# Designing a nanobody against a bifunctional DNA primase/polymerase

The target is the N-terminal region of a bifunctional DNA primase/polymerase: MDTQVALNSAITDWLARAHPMPEHARAEWAVQGVALLPLGRQFAAVRIPGPLVHAALGSADEDVVAELLSLRLRGPVIHDHRSTGPTYYALIQWHAGLIWDRGETAPCLQGDTYLGVPHIDRREPPGTYWVTPPRYEGDLCRPQAVRDLIDAGCQQFSQADAPLPGPTRGGNRSRSLAGGAGSEEVTR

The starting binder is a nanobody: EVQLVESGGGLVQAGGSLRLSCAASGFTISNSYLYWYRQAPGKEREWVAAILSNGDTIYADSVKGRFTISRDNSKNTVYLQMNSLKPEDTAVYYCNVLRFIDAVIARSYWGQGTQVTVSS

This is the structural model for those sequences.
């Protein structure tokens, strides 16, 4: 049916307008299925470690995660798998990125950063794909919903006494906690 | 520290040729997206040519067939060969590199630019 094709075309055009040269983004999608789009112009991206998402949702099953993220965030989410494990990118309005207040746990990428955005039809592994694609042009996750998801995941890790996998080269933040879990050898 | 330095600009008559170079330091260009942009006086910066991560090249319509982008990984340098130059090619030419810091995350770096002036 032409309606879905027209909708996907409108979404793709909207995504491409994030790039100062939209035809370049289209060429990248055509050649390799992923286009590098600048953040901070039409949208920003919150980078959320996969284990945090899975803890918040109570599942790591791809179909369950996609369904629950669609219900919870009501906006576009990209998945990619890194050497450190699965990572989710929730797209939010760029203004919210400027005042983002969960950066210690889930940084908001913006400004001088580009994100690999998959072609609208890429919905499954391997590689970078949409967990929940935009439903229409301009579709974005609500920033508060993303914060609520992050908070829920953090709360589960605190109660489970499990370390939160770092999204980057580690650093000095540790998610392991001594509360309730019983024996721990070292936490400082 | 990432640094990009363009060179090879100058004054040339219409129909002539120039080769621009962009030498990178502080990272290797082998897995980066490589671009040339240009900006004429009073106009917005426009894209000219790119090398994608898979090595494919793409060009703006206004330069297709006249310009060739290439790279030399051993010299950590990207080039723009410009042939059949026209007065409308007059601009400051900028090297732009998208350096991957992660599988799907890249940062954008720009050179200082090199002037190309094409006289009729």
């Amino acid at each position: 049916m032409d309606t879905q094709v027209a909708l996907n075309s409108a979404i793709t055009d909207w995504l491409a307008r994030a790039h100062p040269m939209p035809e370049h983004a289209r060429a990248e999608w055509a050649v390799q299925g992923v286009a590098l789009l600048p953040l901070g112009r039409q949208f920003a991206a919150v980078r959320i470690p996969g284990p945090l998402v899975h803890a918040a949702l109570g599942s790591a099953d791809e179909d369950v995660v996609a369904e629950l993220l669609s219900l919870r965030l009501r906006g576009p989410v990209i998945h990619d798998h890194r050497s450190t494990g699965p990572t989710y990118y929730a797209l939010i309005q760029w203004h919210a990125g400027l005042i983002w207040d969960r950066g210690e746990t889930a940084p908001c990428l913006q400004g001088d950063t580009y994100l690999g955005v998959p072609h609208i039809d890429r919905r499954e592994p391997p590689g970078t794909y949409w967990v929940t694609p935009p439903r229409y042009e301009g579709d974005l996750c609500r920033p508060q919903a993303v914060r609520d998801l992050i908070d829920a995941g953090c709360q589960q890790f605190s109660q489970a006494d499990a370390p939160l996998p770092g999204p980057t080269r580690g650093g000095n933040r540790s998610r392991s906690l001594a509360g309730g879990a019983g024996s721990e050898e070292v936490t400082r | 520290e990432v640094q990009l330095v363009e060179s090879g600009g100058g004054l040339v008559q219409a129909g002539g040729s120039l080769r621009l170079s962009c030498a990178a330091s502080g990272f290797t260009i082998s897995n980066s997206y490589l671009y040339w942009y240009r900006q004429a006086p009073g106009k917005e910066r426009e894209w000219v040519a790119a090398i994608l991560s898979n090595g494919d090249t793409i060009y703006a319509d206004s330069v297709k067939g006249r310009f060739t982008i290439s790279r030399d990984n051993s010299k950590n340098t990207v080039y723009l060969q410009m042939n059949s130059l026209k007065p409308e090619d007059t601009a400051v030419y900028y090297c732009n590199v998208l350096r991957f810091i992660d599988a799907v995350i890249a940062r954008s770096y720009w050179g200082q630019g090199t002037q190309v002036t094409v006289s009729s």

Numbering is sequential along each chain rather than following an antibody scheme. All structures and binding effects here are computed predictions, not measurements.

The nanobody's CDR1 and CDR2 loops meet a target helix bearing H24, E28, V31 and Q32. CDR3 runs alongside target residues 112 to 116 and reaches L36, R47, D80, R82 and Y89. Each mutant is built on the best design so far and compared with it.

1. In CDR3, F100 rests on target L36, and A106 forms a backbone hydrogen bond with target Y114. Is F to M at position 100, with A to N at position 106, predicted to outperform the starting design? No, it underperforms and is dropped. N106 keeps the backbone bond, but M100 finds no stable partner. A flexible chain may cover L36 less well than a ring, though either substitution could be responsible.

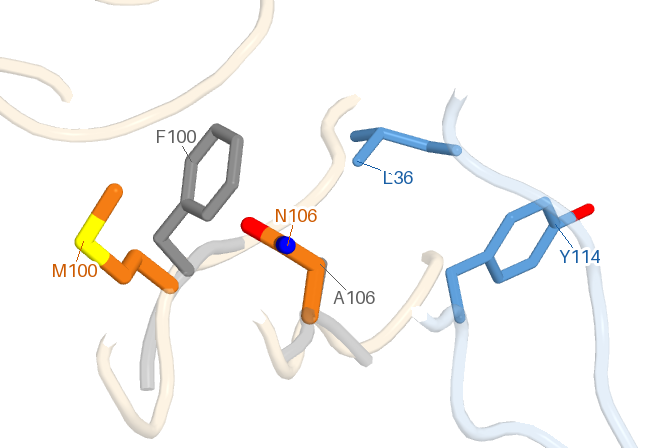
F100M and A106N near target L36 and Y114, with old side chains gray, new ones orange and target residues blue. In every panel, a dashed line is a polar contact in that particular model; the description keeps to bonds found in a majority of the models.

2. Binder V104 nestles among target D80, Y89, L115 and T128 and bonds to the G116 backbone, while A106 bonds to Y114. Predicted gain, loss or no change from V to Y at position 104 and A to N at position 106? A large loss, so neither is kept. No reliable binding geometry emerges. Since A106N also appears in the milder first loss, a tyrosine too bulky for the pocket is a plausible cause.

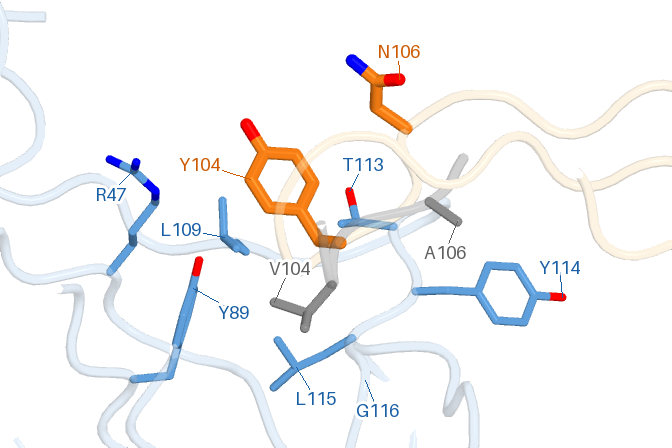
V104Y and A106N near target Y89, Y114, L115 and G116.

3. A50 in CDR2 touches target H24, and R107 in CDR3 grazes target D112 and T113. What happens to predicted affinity with A to L at position 50 and R to K at position 107? It holds steady, and the starting design stays. K107 hydrogen-bonds to T113, while L50 only brushes H24 and E28, so its extra bulk apparently adds little.

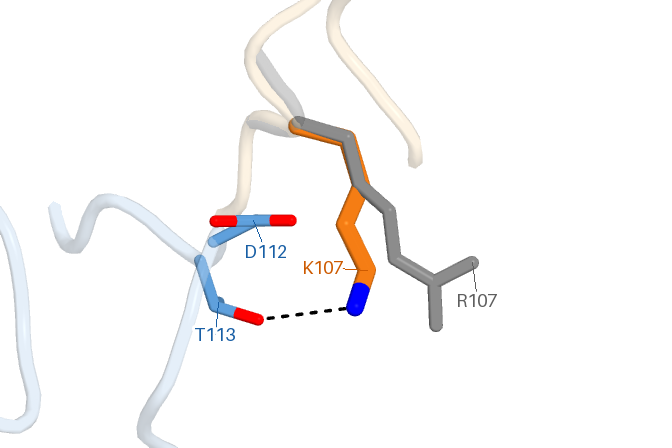
R107K near target D112 and T113, with the old binder overlaid on the new pose.

4. Next to the loosely engaged R107, binder S108 lies against target Y114 and bonds to the D112 backbone. Is R to I at position 107, with S to K at position 108, predicted to bind better? No, it binds less well in the model and is discarded. I107 remains peripheral, and K108 trades the D112 bond for one to Y114. These contacts do not clearly explain the loss.

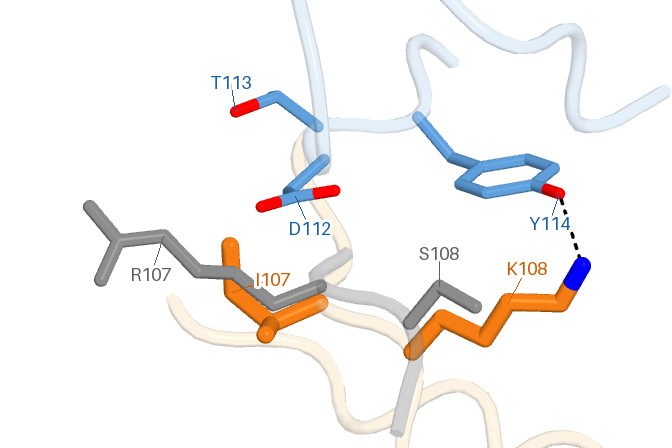
R107I and S108K near target D112, T113 and Y114.

5. Y35 in CDR1 leans on target H24 and hydrogen-bonds to E28, while binder A106 pairs with the Y114 backbone. Is a gain, a loss or no change expected from Y to Q at position 35 and A to S at position 106? A loss, and both are set aside. The modelled placement is too uncertain to show which substitution matters.

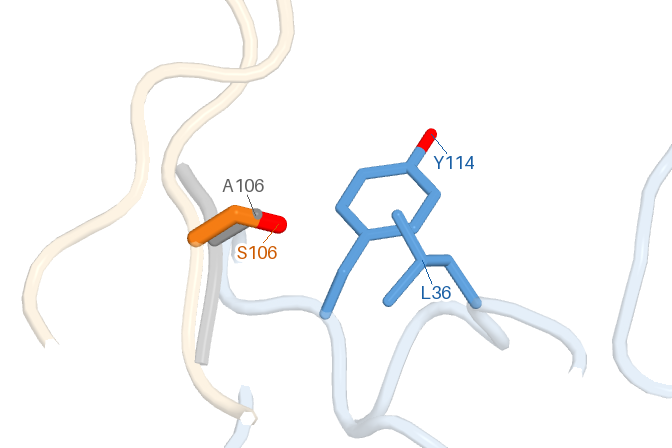
A106S near target L36 and Y114.

6. D102 in CDR3 forms salt bridges with target R47 and R82, while binder R107 skims D112 and T113. How does predicted affinity respond to D to T at position 102 and R to H at position 107? It stays level, so neither is adopted. T102 has no lasting contact, and H107 settles against T113. The salt bridges may contribute little, or the histidine may compensate.

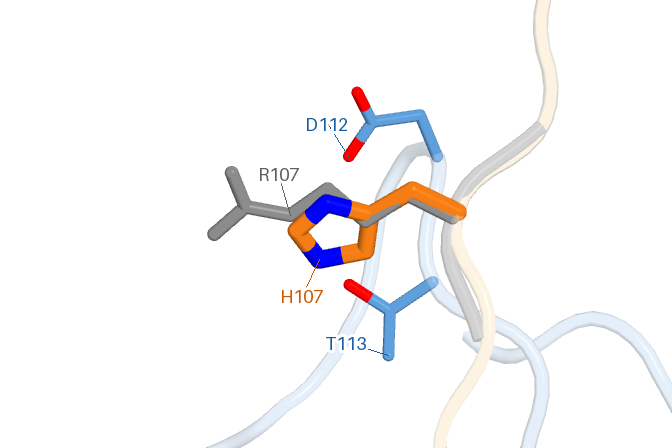
R107H near target D112 and T113.

7. Y33 in CDR1 contacts target E28 and L36 and hydrogen-bonds to Q32, while binder A50 touches H24. Does Y to F at position 33, with A to L at position 50, beat the starting design in the model? No, they are on par, and the starting design stands. F33 contacts the same residues without the hydrogen bond, and L50 meets H24. The tyrosine hydroxyl seems dispensable.

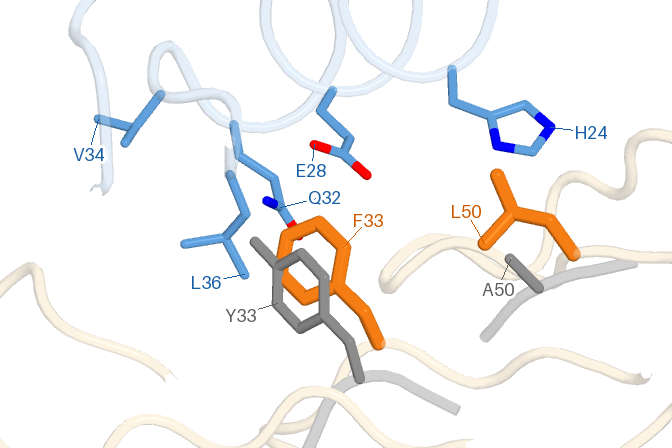
Y33F and A50L near target H24, E28, Q32 and L36.

8. In CDR2, L52 lies against target E28 and V31, and S53 hydrogen-bonds to Q32. Predicted gain, loss or no change from L to D at position 52 and S to G at position 53? A loss, and the mutant is dropped. Its position on the target is uncertain. Aspartate may be repelled by E28 and suit nonpolar V31 poorly, though glycine could also loosen the loop.

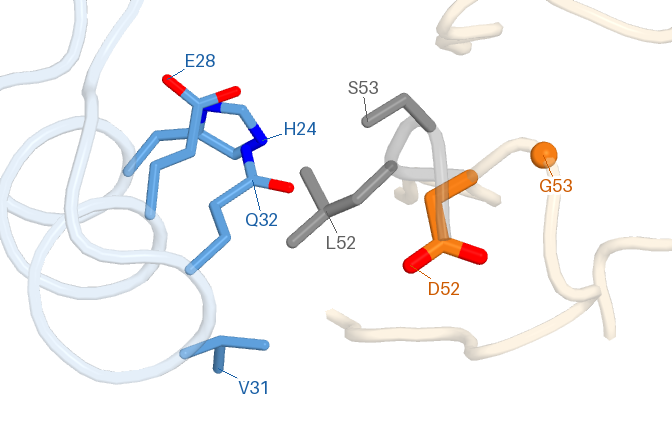
L52D and S53G near target E28, V31 and Q32.

9. Binder Y35 contacts target H24 and E28, and S53 bonds to Q32. What happens to computed affinity with Y to T at position 35 and S to E at position 53? It barely moves, so the starting design remains. T35 still touches H24, while E53 has no consistent partner. Binder Y33 now hydrogen-bonds to H24 and E28 instead of Q32, perhaps standing in for the missing tyrosine.

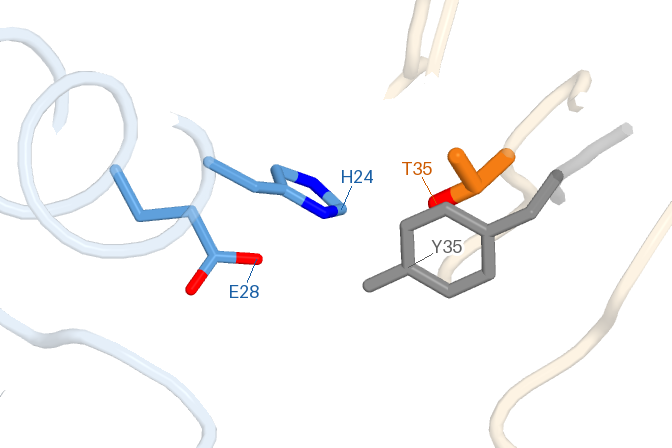
Y35T near target H24 and E28.

10. L98 in CDR3 sits against target L36 and Y114, while binder S108 meets Y114 and the D112 backbone. Is L to Y at position 98, with S to Y at position 108, expected to perform better? No, it performs far worse and is discarded. The model finds no trustworthy arrangement. Two added rings may crowd Y114, but their effects cannot be separated.

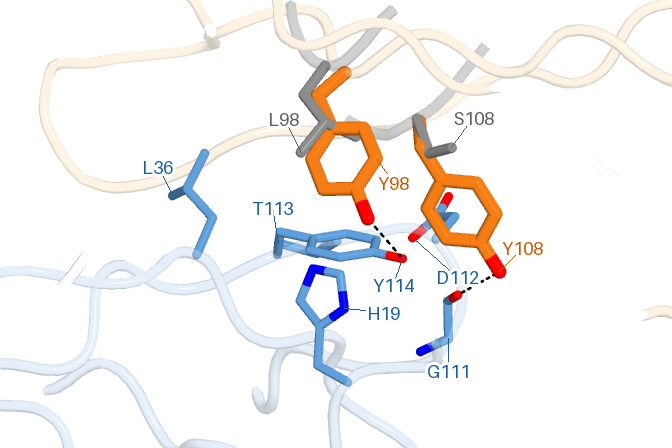
L98Y and S108Y near target L36, D112 and Y114.

11. D56 in CDR2 hardly reaches target V31, and binder V104 occupies the pocket by Y89 and L115. Computed gain, loss or no change from D to Y at position 56 and V to I at position 104? A gain, and this becomes the best design so far. Y56 rests on V31, while I104 keeps valine's contacts and also presses against G116. Both plausibly bury more nonpolar surface, with isoleucine adding just one carbon where tyrosine seemed too large.

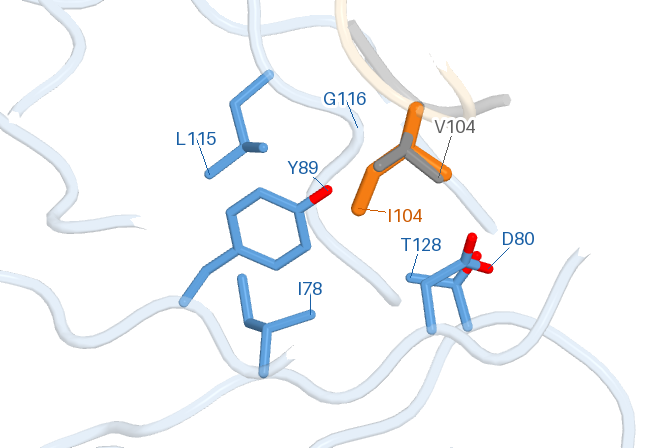
V104I among target I78, D80, Y89, L115, G116 and T128.

12. Binder L98 contacts target L36 and Y114, and D102 now forms a salt bridge with R47. What happens to predicted affinity with L to M at position 98 and D to E at position 102? It rises, and both are carried forward. M98 keeps leucine's partners, and E102 lies against R47 while retaining the bridge. Nanobody framework residues Y37 and R45 gain contact with target M21 as W47 loses it. Flexible methionine or longer glutamate may let the binder seat better.

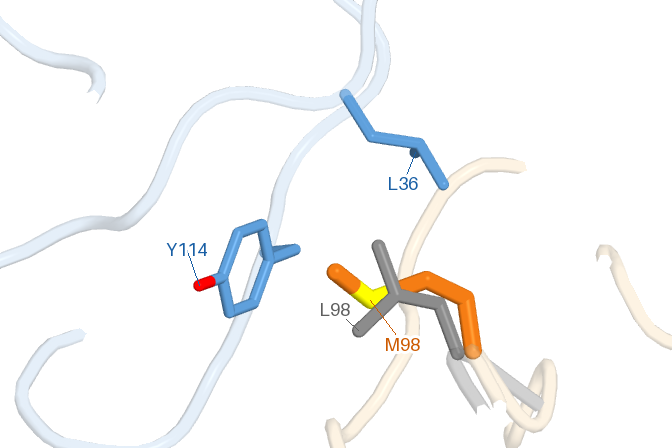
L98M near target L36 and Y114.

13. In CDR3, F100 covers target L36 and A103 touches R82. Is F to V at position 100, with A to S at position 103, predicted to outperform the best design so far? No, it underperforms and is set aside. S103 hydrogen-bonds to target D80, and binder E102 switches from R47 to R82. V100, like methionine earlier, loses hold of L36, suggesting that the ring matters.

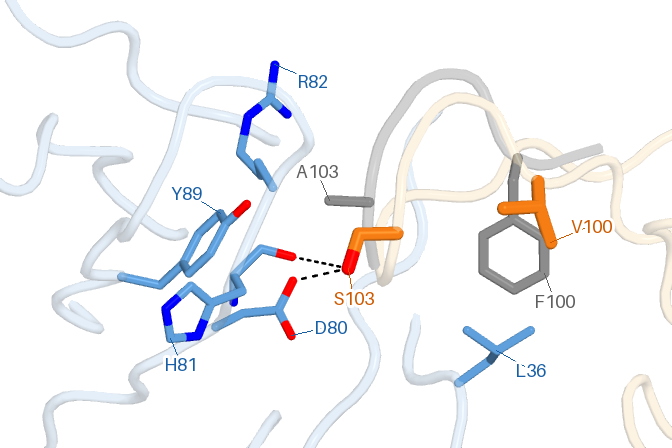
F100V and A103S near target L36, D80 and R82.

14. Binder E102 pairs with target R47, and S108 touches Y114. Predicted gain, loss or no change from E to D at position 102 and S to P at position 108? No change, so neither is kept. D102 bridges to R82 instead, and P108 stays against Y114. Either acid seems workable, hinting that methionine contributed to the gain in mutant 12.

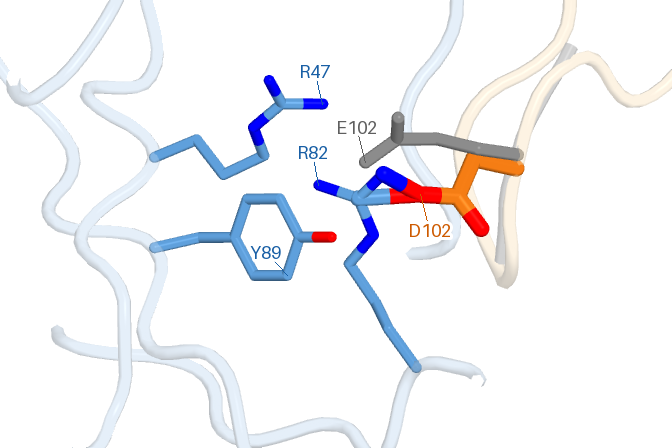
E102D near target R47, R82 and Y89.

15. Binder Y33 contacts target L36 and hydrogen-bonds to Q32, and R107 now forms a salt bridge with D112. How does computed affinity respond to Y to N at position 33 and R to K at position 107? It rises, and both are kept. K107 preserves the bridge, N33 only grazes E28 and L36, and binder N54 takes over bonding to Q32. The contacts do not readily explain the gain, although removing the ring may let CDR2 settle.

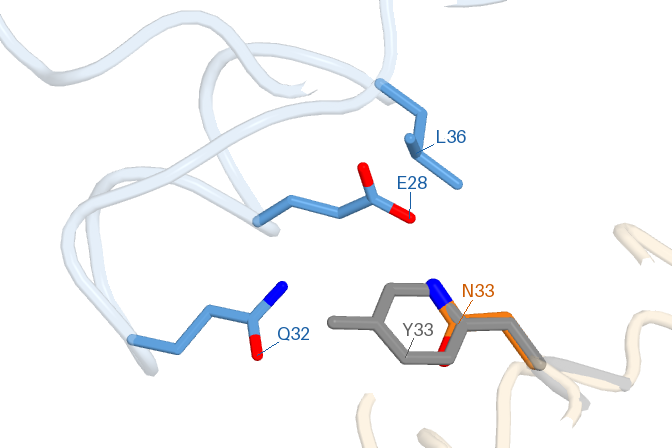
Y33N near target E28, Q32 and L36.

Mutant 15 is the best design overall and is predicted to bind far better than the start. It combines Y33N, D56Y, L98M, D102E, V104I and R107K, and its interface is modelled with confidence.

Its sequence is: EVQLVESGGGLVQAGGSLRLSCAASGFTISNSNLYWYRQAPGKEREWVAAILSNGYTIYADSVKGRFTISRDNSKNTVYLQMNSLKPEDTAVYYCNVMRFIEAIIAKSYWGQGTQVTVSS

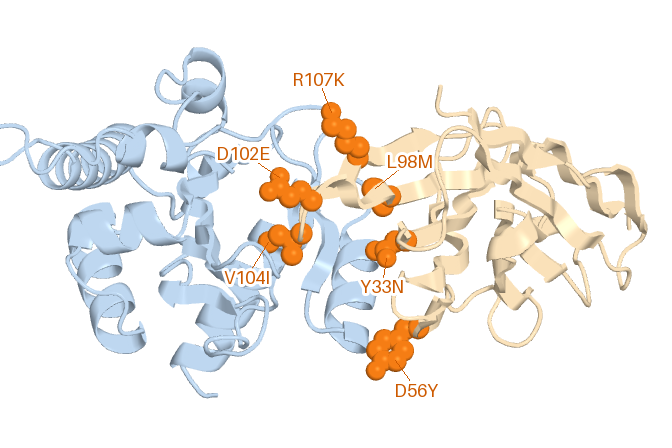
The final complex, with the target pale blue, the binder pale orange and side chains that differ from the start as orange spheres.

Because the substitutions come in pairs, lessons about single positions are inferences. The predictions favor a CDR3 that bonds backbone to backbone with target Y114 and G116 and presents well-fitting nonpolar side chains. That means isoleucine at binder position 104 in the Y89 and L115 pocket, methionine at 98 against L36 and Y114, phenylalanine at 100 on L36, and alanine at 106. Along the target helix, they favor tyrosine at 56 over V31 and leucine at 52, with Y35 and N54 supplying hydrogen bonds to E28 and Q32.

An acid at binder position 102 and a base at 107 complement target R47 and D112, but neither appears essential, and position 33 needs no ring. The predictions argue most strongly against tyrosine at 104 or at 98 and 108 together, and more moderately against replacing F100 or A106 or putting aspartate at 52.